Researcher: The target is the probable RNA 3'-terminal phosphate cyclase-like protein of Arabidopsis thaliana, and the site is a surface formed mostly by loops and helices. The binder is a nanobody.

Target sequence: MVMMKKMKGSQSFRQRLLLSTLSSTPISIDEIRADETIPGLRPHEVNLLRLLEIVTDDAVVDINETGTRLKYKPGTIVGGKNLVHSCSLSRSIGYYLEPLLLLGLFGKKPLSIRLKGITNDPRDASVDTFRSTTLNIIKRFGVPAEDLELKIEARGVAPNGGGEVLLTVPNIKTLSAVHWVEEGMVKKIRGTTFSTRVTSDFEHSMRFAARGIFNNLLPDVHIFQDHRAGAQAGKSPGYGISLAAETTTGCFISADTTVSCERPDETGELDVEKKERSPAEDTGVEVASWLLQEIEKGGVVDSTHQGLLFLLCALSEQDVSKVRVGTLSPYAVETLRNIKEFLGVKFAIKPDPLTGTVILKCTGSGLINLSRKLS

Starting nanobody: EVQLVESGGGLVQPGRSLTLSCAASGFTFSSYAYGWYRQAPGKQRELVAAISGGSTLYADSVKGRFTISRDNAKNSIYLQMNSLRPEDTALYYCARGHKYFITYFDYWGQGTQVTVSS

This is the structural model for those sequences.
């Protein structure tokens, strides 16, 4: 009989479910927003549970009437093809991509799934960042590059979404440990602007402003335009920019943002001083400046990818992984705690005060995909 | 005061070797990247080699022949130049660059002349 791990609160919900499923550890979570005006699980959290039911067999999900208590018995990760999931609009597709990428690697079959919803939103990494940076991080752990792909079929922004992506993930037996401490130097910057149901002039403005920041730093900068119309433009107006720097040692550092064009309510006035939309030029400067800040922090990944990096190291073969990162983000620290709790993996942490970076080492848990099917 | 002082230049015959040195002072050595640039008469200044932490970068024209290195204890940067050719003749500069963007420089040395001829 497997003991149920007891937990409280709404924190780390996504990682708790991910690690529960990967480690076959049943969990019980109580007091989910129990003291809030609207208690219980949020729509995107319930939607994640439904996604887990699609990609696993025999999962048991028991939620009480108010959503303040969850009992979750993980199923066997199956994967499969021709899967479709409509993501909740309370978060973007990126919320679901992160756990899904890791789950798909350890499935019985390769995963091919179509995700519908919001492709670009500032609360989550954009589908552009997943394609430019996130997939490349995963590939360093021995994942076949040609079978790991994200295709953007349509774009969608808040509030009404209408975007769509196709994700393919190979099933593997194990992840390789890594020795990844050399950041290299930035050799090129690539980016994508997009616009949906607004003028494509916003894209020109963002590109011009971002290039103004980079012109004094390096010559190899290229930002592609992705104006979407018709069915591929989703259901809401918006625009955004995603930037990635590639280094001489193959690191990718990224930043992105999205502007959703909100309507005033029908009674008229918004609090304009607190919610002014950024002009397209300011958006370009903001993301370019954020990219430079992430580069300045050092490390082989940006701060938003630190958690994924540590998950991959901890899930890898029973050998030592060694990675360099910049200042640990709050999400990364939370990730380290959850890894220790579910996998029993401890990271040795060695700061380097002269560079402002941190070296982390662990011995991977040695997760093996015993249910993996080969053709 | 920020200083970069090059040394080791001179006249050498084709096929021979030469080592350039650059002594840095007046700032925290480990906080920056460093490069060697060269400028031949009538030509634009070009990057020869760069080093940041453990990462190095070389111009295609010198790859396999030149080696950049650093000694953090001596606050020094070196350029080992092997198999020298007449087209390597130039004024060689040590430069301090951005830790991650070697093409952005805020300080230059005075330069040291390297002449490769029979």
């Amino acid at each position: 009989m497997v003991m149920m791990k007891k937990m409280k609160g709404s924190q780390s919900f996504r990682q708790r479910l991910l690690l529960s499923t990967l480690s076959s550890t049943p969990i019980s979570i109580d007091e989910i927003r129990a003291d809030e005006t609207i208690p219980g699980l949020r729509p995107h959290e319930v939607n994640l549970l439904r996604l887990l039911e699609i990609v696993t067999d025999d999962a048991v999900v028991d939620i009480n009437e108010t959503g303040t208590r969850l009992k979750y018995k993980p199923g066997t990760i199956v994967g499969g093809k021709n899967l479709v999931h409509s993501c909740s609009l309370s978060r973007s597709i990126g919320y679901y991509l992160e756990p899904l990428l890791l789950l798909g690697l350890f499935g019985k079959k390769p995963l091919s799934i179509r995700l519908k919803g919001i492709t670009n939103d500032p609360r989550d990494a954009s589908v552009d960042t997943f394609r430019s940076t996130t997939l490349n991080i995963i590939k360093r752990f021995g994942v076949p590059a040609e079978d790991l792909e994200l295709k953007i079929e349509a774009r969608g922004v808040a509030p009404n979404g209408g975007g769509e992506v196709l994700l393919t993930v190979p099933n593997i037996k194990t992840l390789s440990a890594v020795h990844w401490v050399e950041e290299g130097m930035v050799k090129k910057i690539r980016g994508t602007t997009f616009s949906t149901r607004v003028t494509s002039d916003f894209e020109h403005s963002m590109r011009f402003a971002a290039r103004g920041i980079f012109n004094n730093l390096l010559p190899d900068v290229h930002i592609f335009q992705d104006h979407r119309a018709g069915a591929q433009a989703g259901k809401s107006p918006g625009y955004g920019i995603s930037l990635a720097a590639e280094t001489t040692t193959g690191c990718f550092i990224s930043a992105d943002t999205t502007v959703s064009c909100e309507r005033p309510d029908e009674t008229g006035e918004l609090d304009v001083e607190k919610k002014e939309r950024s002009p397209a030029e300011d958006t370009g400067v903001e993301v370019a400046s954020w990219l430079l800040q992430e580069i300045e922090k050092g490390g082989v990944v940006d701060s938003t990818h630190q958690g994924l990096l540590f998950l991959l190291c901890a899930l890898s073969e029973q050998d030592v992984s060694k990675v360099r990162v910049g200042t640990l983000s709050p999400y990364a620290v939370e990730t380290l705690r959850n890894i220790k709790e579910f996998l029993g993996v401890k990271f040795a942490i060695k700061p380097d005060p002269l560079t402002g970076t941190v070296i982390l080492k662990c011995t991977g848990s040695g997760l093996i995909n015993l249910s993996r099917k080969l053709s | 005061e920020v200083q970069l002082v090059e040394s080791g230049g001179g006249l050498v015959q084709p096929g021979r070797s030469l080592t350039l040195s650059c002594a840095a002072s007046g700032f925290t050595f480990s906080s920056y990247a460093y490069g060697w640039y060269r400028q031949a008469p009538g030509k634009q200044r070009e990057l020869v080699a760069a080093i940041s932490g453990g990462s190095t970068l070389y111009a295609d024209s010198v790859k396999g022949r030149f080696t950049i290195s650093r000694d953090n204890a001596k606050n020094s940067i070196y350029l080992q130049m092997n198999s020298l050719r007449p087209e390597d003749t130039a004024l060689y500069y040590c430069a301090r660059g951005h830790k991650y963007f070697i093409t952005y420089f805020d300080y230059w040395g005075q330069g040291t002349q390297v002449t490769v001829s029979s």

Modeller: All structures and outcomes here are inferred from computed predictions, not measured. Numbering runs sequentially along each chain, without an antibody scheme.

Researcher: The first candidate is F101L+I102V+Y104W, in the binder's CDR3. What do the original residues touch?

Modeller: The starting design has no reliable placement on the target, so its contacts are unknown. Predicted affinity stays equally poor with these edits, and the start remains the incumbent, our best so far.

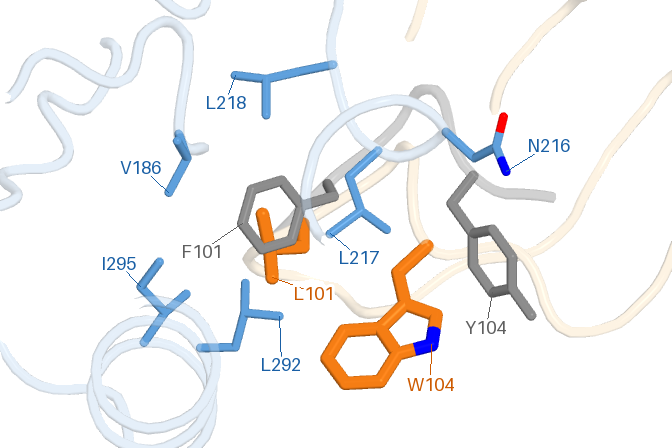
F101L+Y104W near target Val186, Asn216 and Leu217, with old side chains gray, new ones orange and target residues blue. Here and below, any dashes link polar atoms that lie close in one sampled model; the text goes by what most predictions agree on, which may be fewer bonds.

Researcher: What about F101W+I102V?

Modeller: Predicted affinity is higher, and both edits carry forward. The placement is still uncertain, so no contact explains the gain.

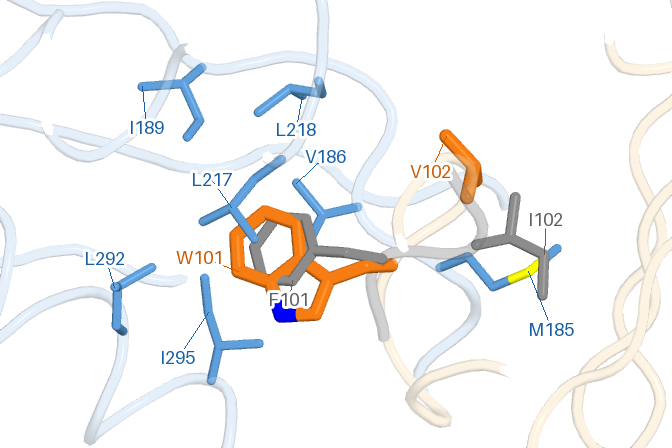
F101W+I102V with target Met185, Val186 and Leu217.

Researcher: And W101I, swapping that large ring system for a branched side chain?

Modeller: It lowers predicted affinity, so Trp101 stays. Size may matter, though neither version has dependable contacts.

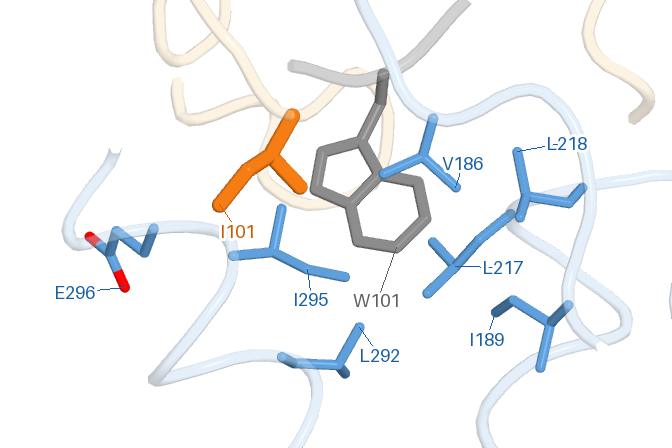
W101I with target Val186, Leu292 and Ile295.

Researcher: W101F keeps the position aromatic. How does it compare?

Modeller: Predicted affinity is lower again. In this still unplaced binder, tryptophan beats phenylalanine and is retained.

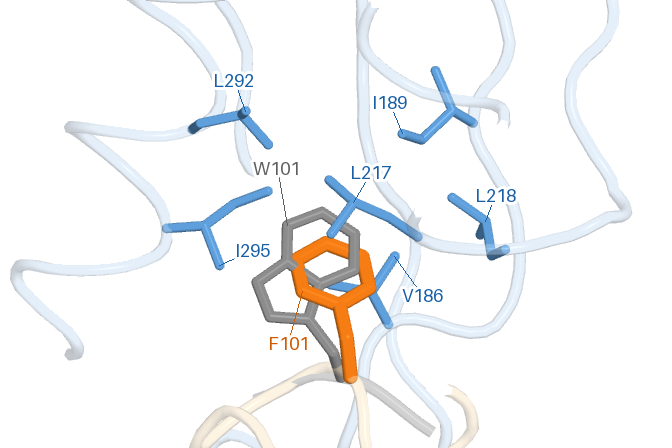
W101F with target Val186, Ile189 and Leu217.

Researcher: Next is H98R+W101L, at two CDR3 positions without known partners.

Modeller: This becomes the incumbent, with higher predicted affinity and a credible placement. Binder Arg98 forms a salt bridge with Glu296 on a target helix, while Leu101 rests against target Val186. Arginine is longer and more reliably positive than histidine, so it may anchor the loop, but neither edit is isolated.

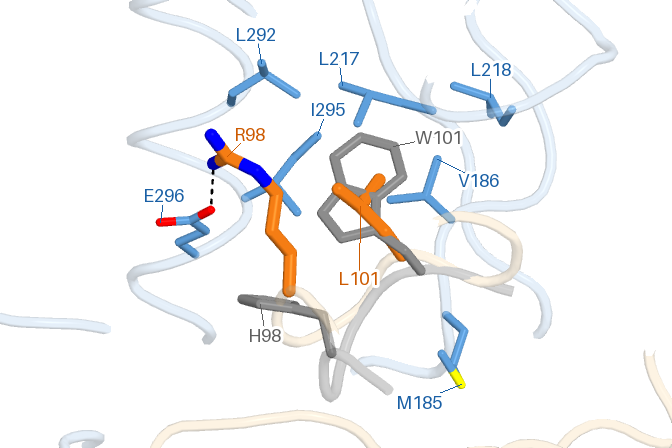
H98R+W101L with target Val186 and Glu296.

Researcher: What does R98H+Y100R do?

Modeller: It replaces both the bridging arginine and binder Tyr100. That tyrosine hydrogen-bonds to target Glu183, lies against Glu183, Ile295, Glu296 and Gly298, and pairs backbones with Val186. Predicted affinity is far lower, and the incumbent stands. The placement becomes uncertain again, suggesting that a positive charge at 100 cannot replace the salt bridge and ring together.

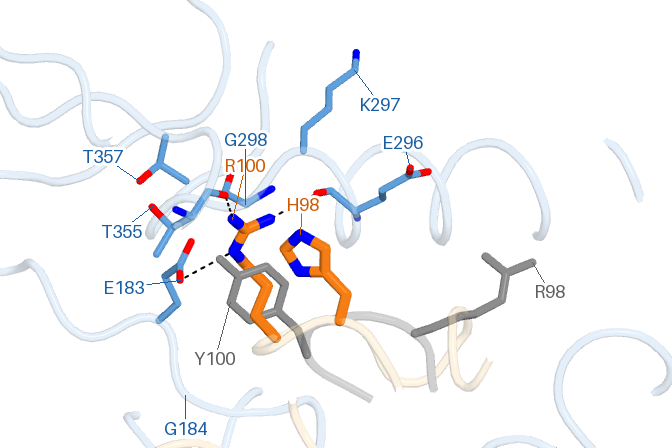
R98H+Y100R with target Glu183, Glu296 and Gly298.

Researcher: And L101F+Y104E?

Modeller: Beforehand, Leu101 touches target Val186, and Tyr104 touches target Asn216 and Leu217. The pair raises predicted affinity and is kept. Phe101 reaches target Val186, Leu217, Leu292 and Ile295, while Glu104 keeps the tyrosine's partners. Better filling of that hydrophobic patch is the likely reason, although the edits come together.

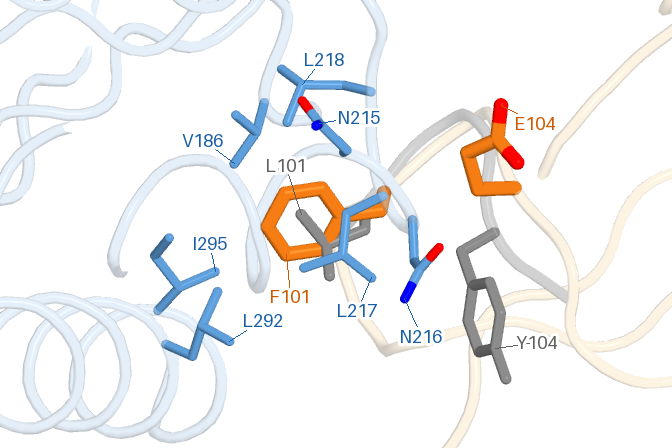
L101F+Y104E with target Val186, Asn216, Leu217, Leu292 and Ile295.

Researcher: How does L57I+E104Y fare?

Modeller: Leu57, in CDR2, only grazes target Met185, and Glu104 lies against target Asn216 and Leu217. Predicted affinity is about unchanged, so neither edit is adopted. Ile57 settles against Met185 as binder Ala50 loses it, perhaps an even trade. Tyr104 meets the same residues as the glutamate.

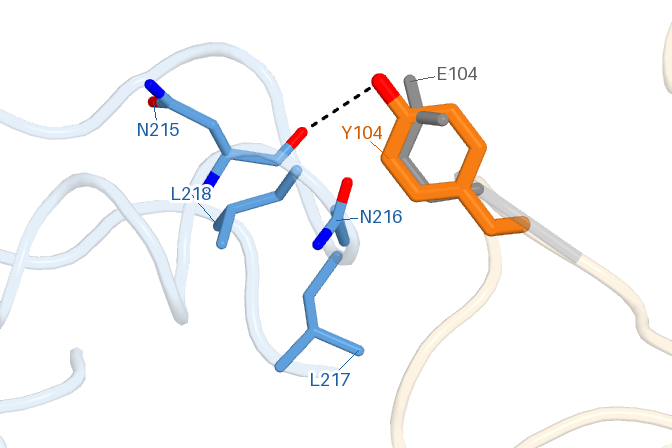
E104Y with target Asn216 and Leu217.

Researcher: Suppose another CDR2 edit joins them: S52A+L57I+E104Y.

Modeller: Ser52 sits against target Met185. This candidate has lower predicted affinity and is dropped. Ala52 and Ile57 both touch Met185, and Tyr104 adds target Leu218. Only S52A separates it from the previous candidate, so the serine hydroxyl seems useful, though the contacts don't show why.

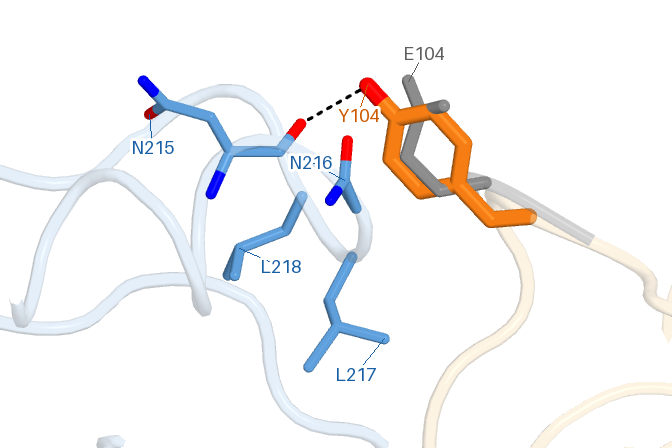
E104Y with target Asn216, Leu217 and Leu218.

Researcher: And with a CDR1 edit instead, S31N+L57I+E104Y?

Modeller: Ser31 has no lasting contact with the target. Predicted affinity comes out higher, and all three edits enter the incumbent. Ile57 meets target Met185, and Tyr104 now spreads along target Asn215 through Pro219. Since the other two edits were neutral together, S31N appears to make the difference. Its effect is presumably indirect, as Asn31 also lacks a steady partner.

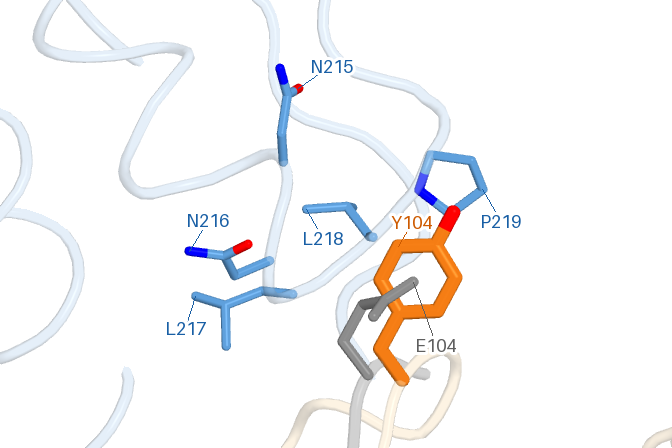
E104Y with target Asn215 through Pro219.

Researcher: What happens with N31S+T103Y+Y104S?

Modeller: Thr103 touches target Leu218 and Pro219, within the stretch Tyr104 covers. Predicted affinity is slightly lower, leaving the incumbent in place. Tyr103 keeps the threonine's partners, but Ser104 reaches only target Leu217, and binder Phe101 loses Leu218. The reduced packing may be responsible, as may the loss of Asn31.

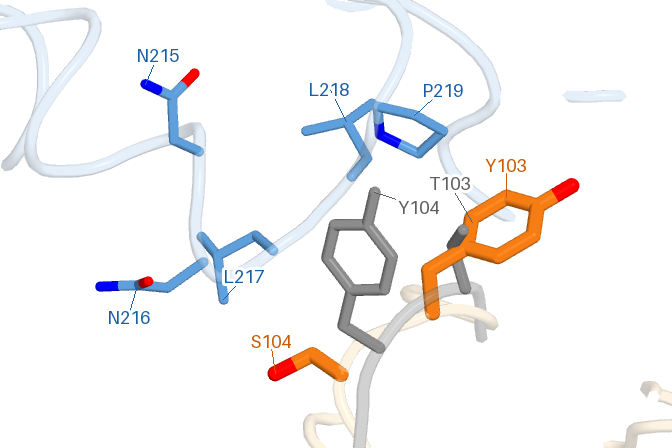
T103Y+Y104S with target Leu217, Leu218 and Pro219.

Researcher: And N31S+S55A?

Modeller: Ser55, in CDR2, hydrogen-bonds to the backbone of target Gly184 and nestles against Gly184 and Met185. The result is slightly lower predicted affinity, so the incumbent holds. Ala55 keeps the packing but has no hydroxyl for that bond, and binder Tyr104 loses target Asn215 and Pro219. The missing bond is a plausible cost, though N31S again clouds the comparison.

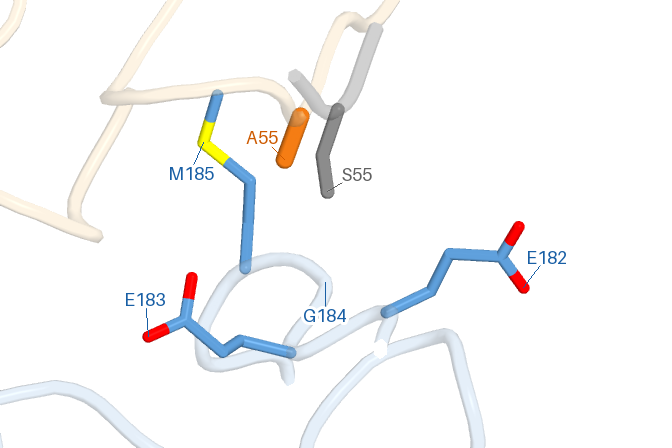
S55A with target Glu183, Gly184 and Met185.

Researcher: What about S30N+N31S+F105L+Y107V, across CDR1 and CDR3?

Modeller: None of the four old residues touches the target consistently. Predicted affinity is higher, making this the incumbent. The replacements have no steady partners either, and binder Ser55 loses its contact with target Met185, so the contacts leave this gain unexplained.

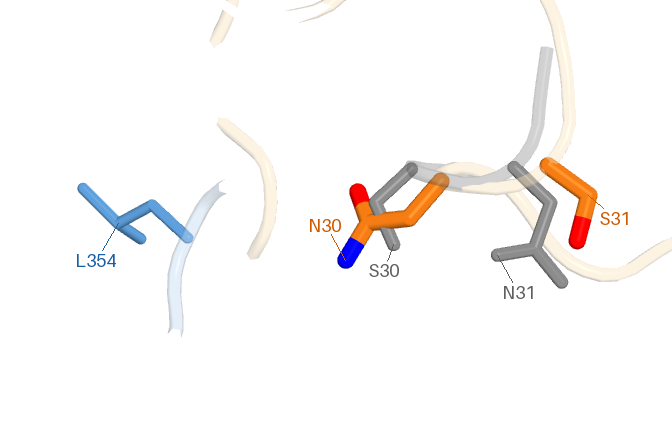
S30N+N31S with target Leu354.

Researcher: How about Y34L+T103D?

Modeller: Tyr34, in CDR1, has no regular target partner. Thr103 now hydrogen-bonds to the backbone of target Leu217 and touches Pro219. The edits give higher predicted affinity and are kept. Leu34 finds no steady partner, while Asp103 lies against target Leu218 and Pro219. Hydrogen bonds to the target's backbone appear elsewhere: from binder Asn30 to Leu354, from Lys99 to Thr355, and from Tyr104's backbone to Leu217. The loops may be seating better, but neither edit can take sole credit.

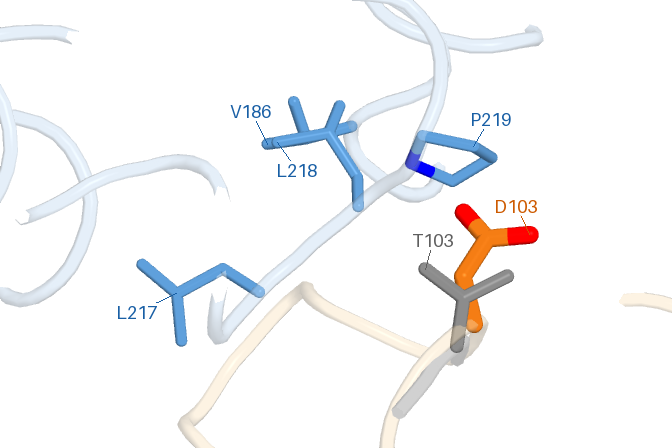
T103D with target Leu217, Leu218 and Pro219.

Researcher: Which design is best overall?

Modeller: That last candidate, with a confidently modelled interface and far higher predicted affinity than the start. Its net edits are S30N+Y34L+L57I+H98R+I102V+T103D+F105L+Y107V.

Final sequence: EVQLVESGGGLVQPGRSLTLSCAASGFTFNSYALGWYRQAPGKQRELVAAISGGSTIYADSVKGRFTISRDNAKNSIYLQMNSLRPEDTALYYCARGRKYFVDYLDVWGQGTQVTVSS

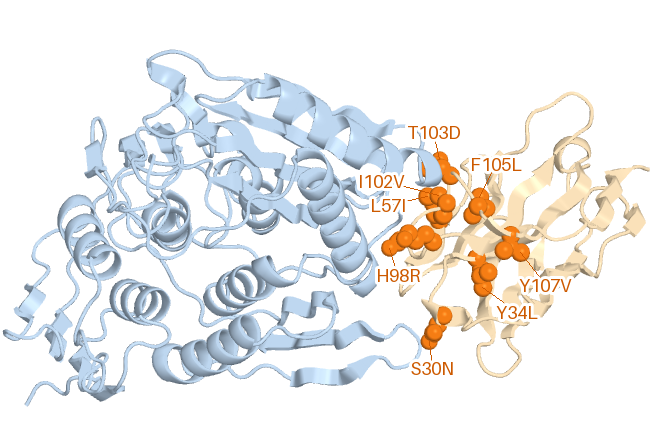
The final complex, with the target pale blue, the binder pale orange and side chains differing from the start as orange spheres.

Researcher: So what does this target want from a binder?

Modeller: The predictions favor an interface carried by CDR3. Arginine at 98 pairs with target Glu296, tyrosine at 100 bonds to Glu183, and a large hydrophobic ring at 101 covers the patch around Val186, Leu217, Leu292 and Ile295. Tyrosine at 104 can span target Asn215 through Pro219, although glutamate does comparably in one background.

In CDR2, they favor small hydroxyl-bearing serines at 52 and 55 beside the target's Glu183 to Met185 loop, with isoleucine tolerated at 57. They argue most strongly against replacing binder Arg98 and Tyr100 together. They also disfavor shrinking 101 or placing alanine at 52 and, more tentatively, alanine at 55 or serine at 104.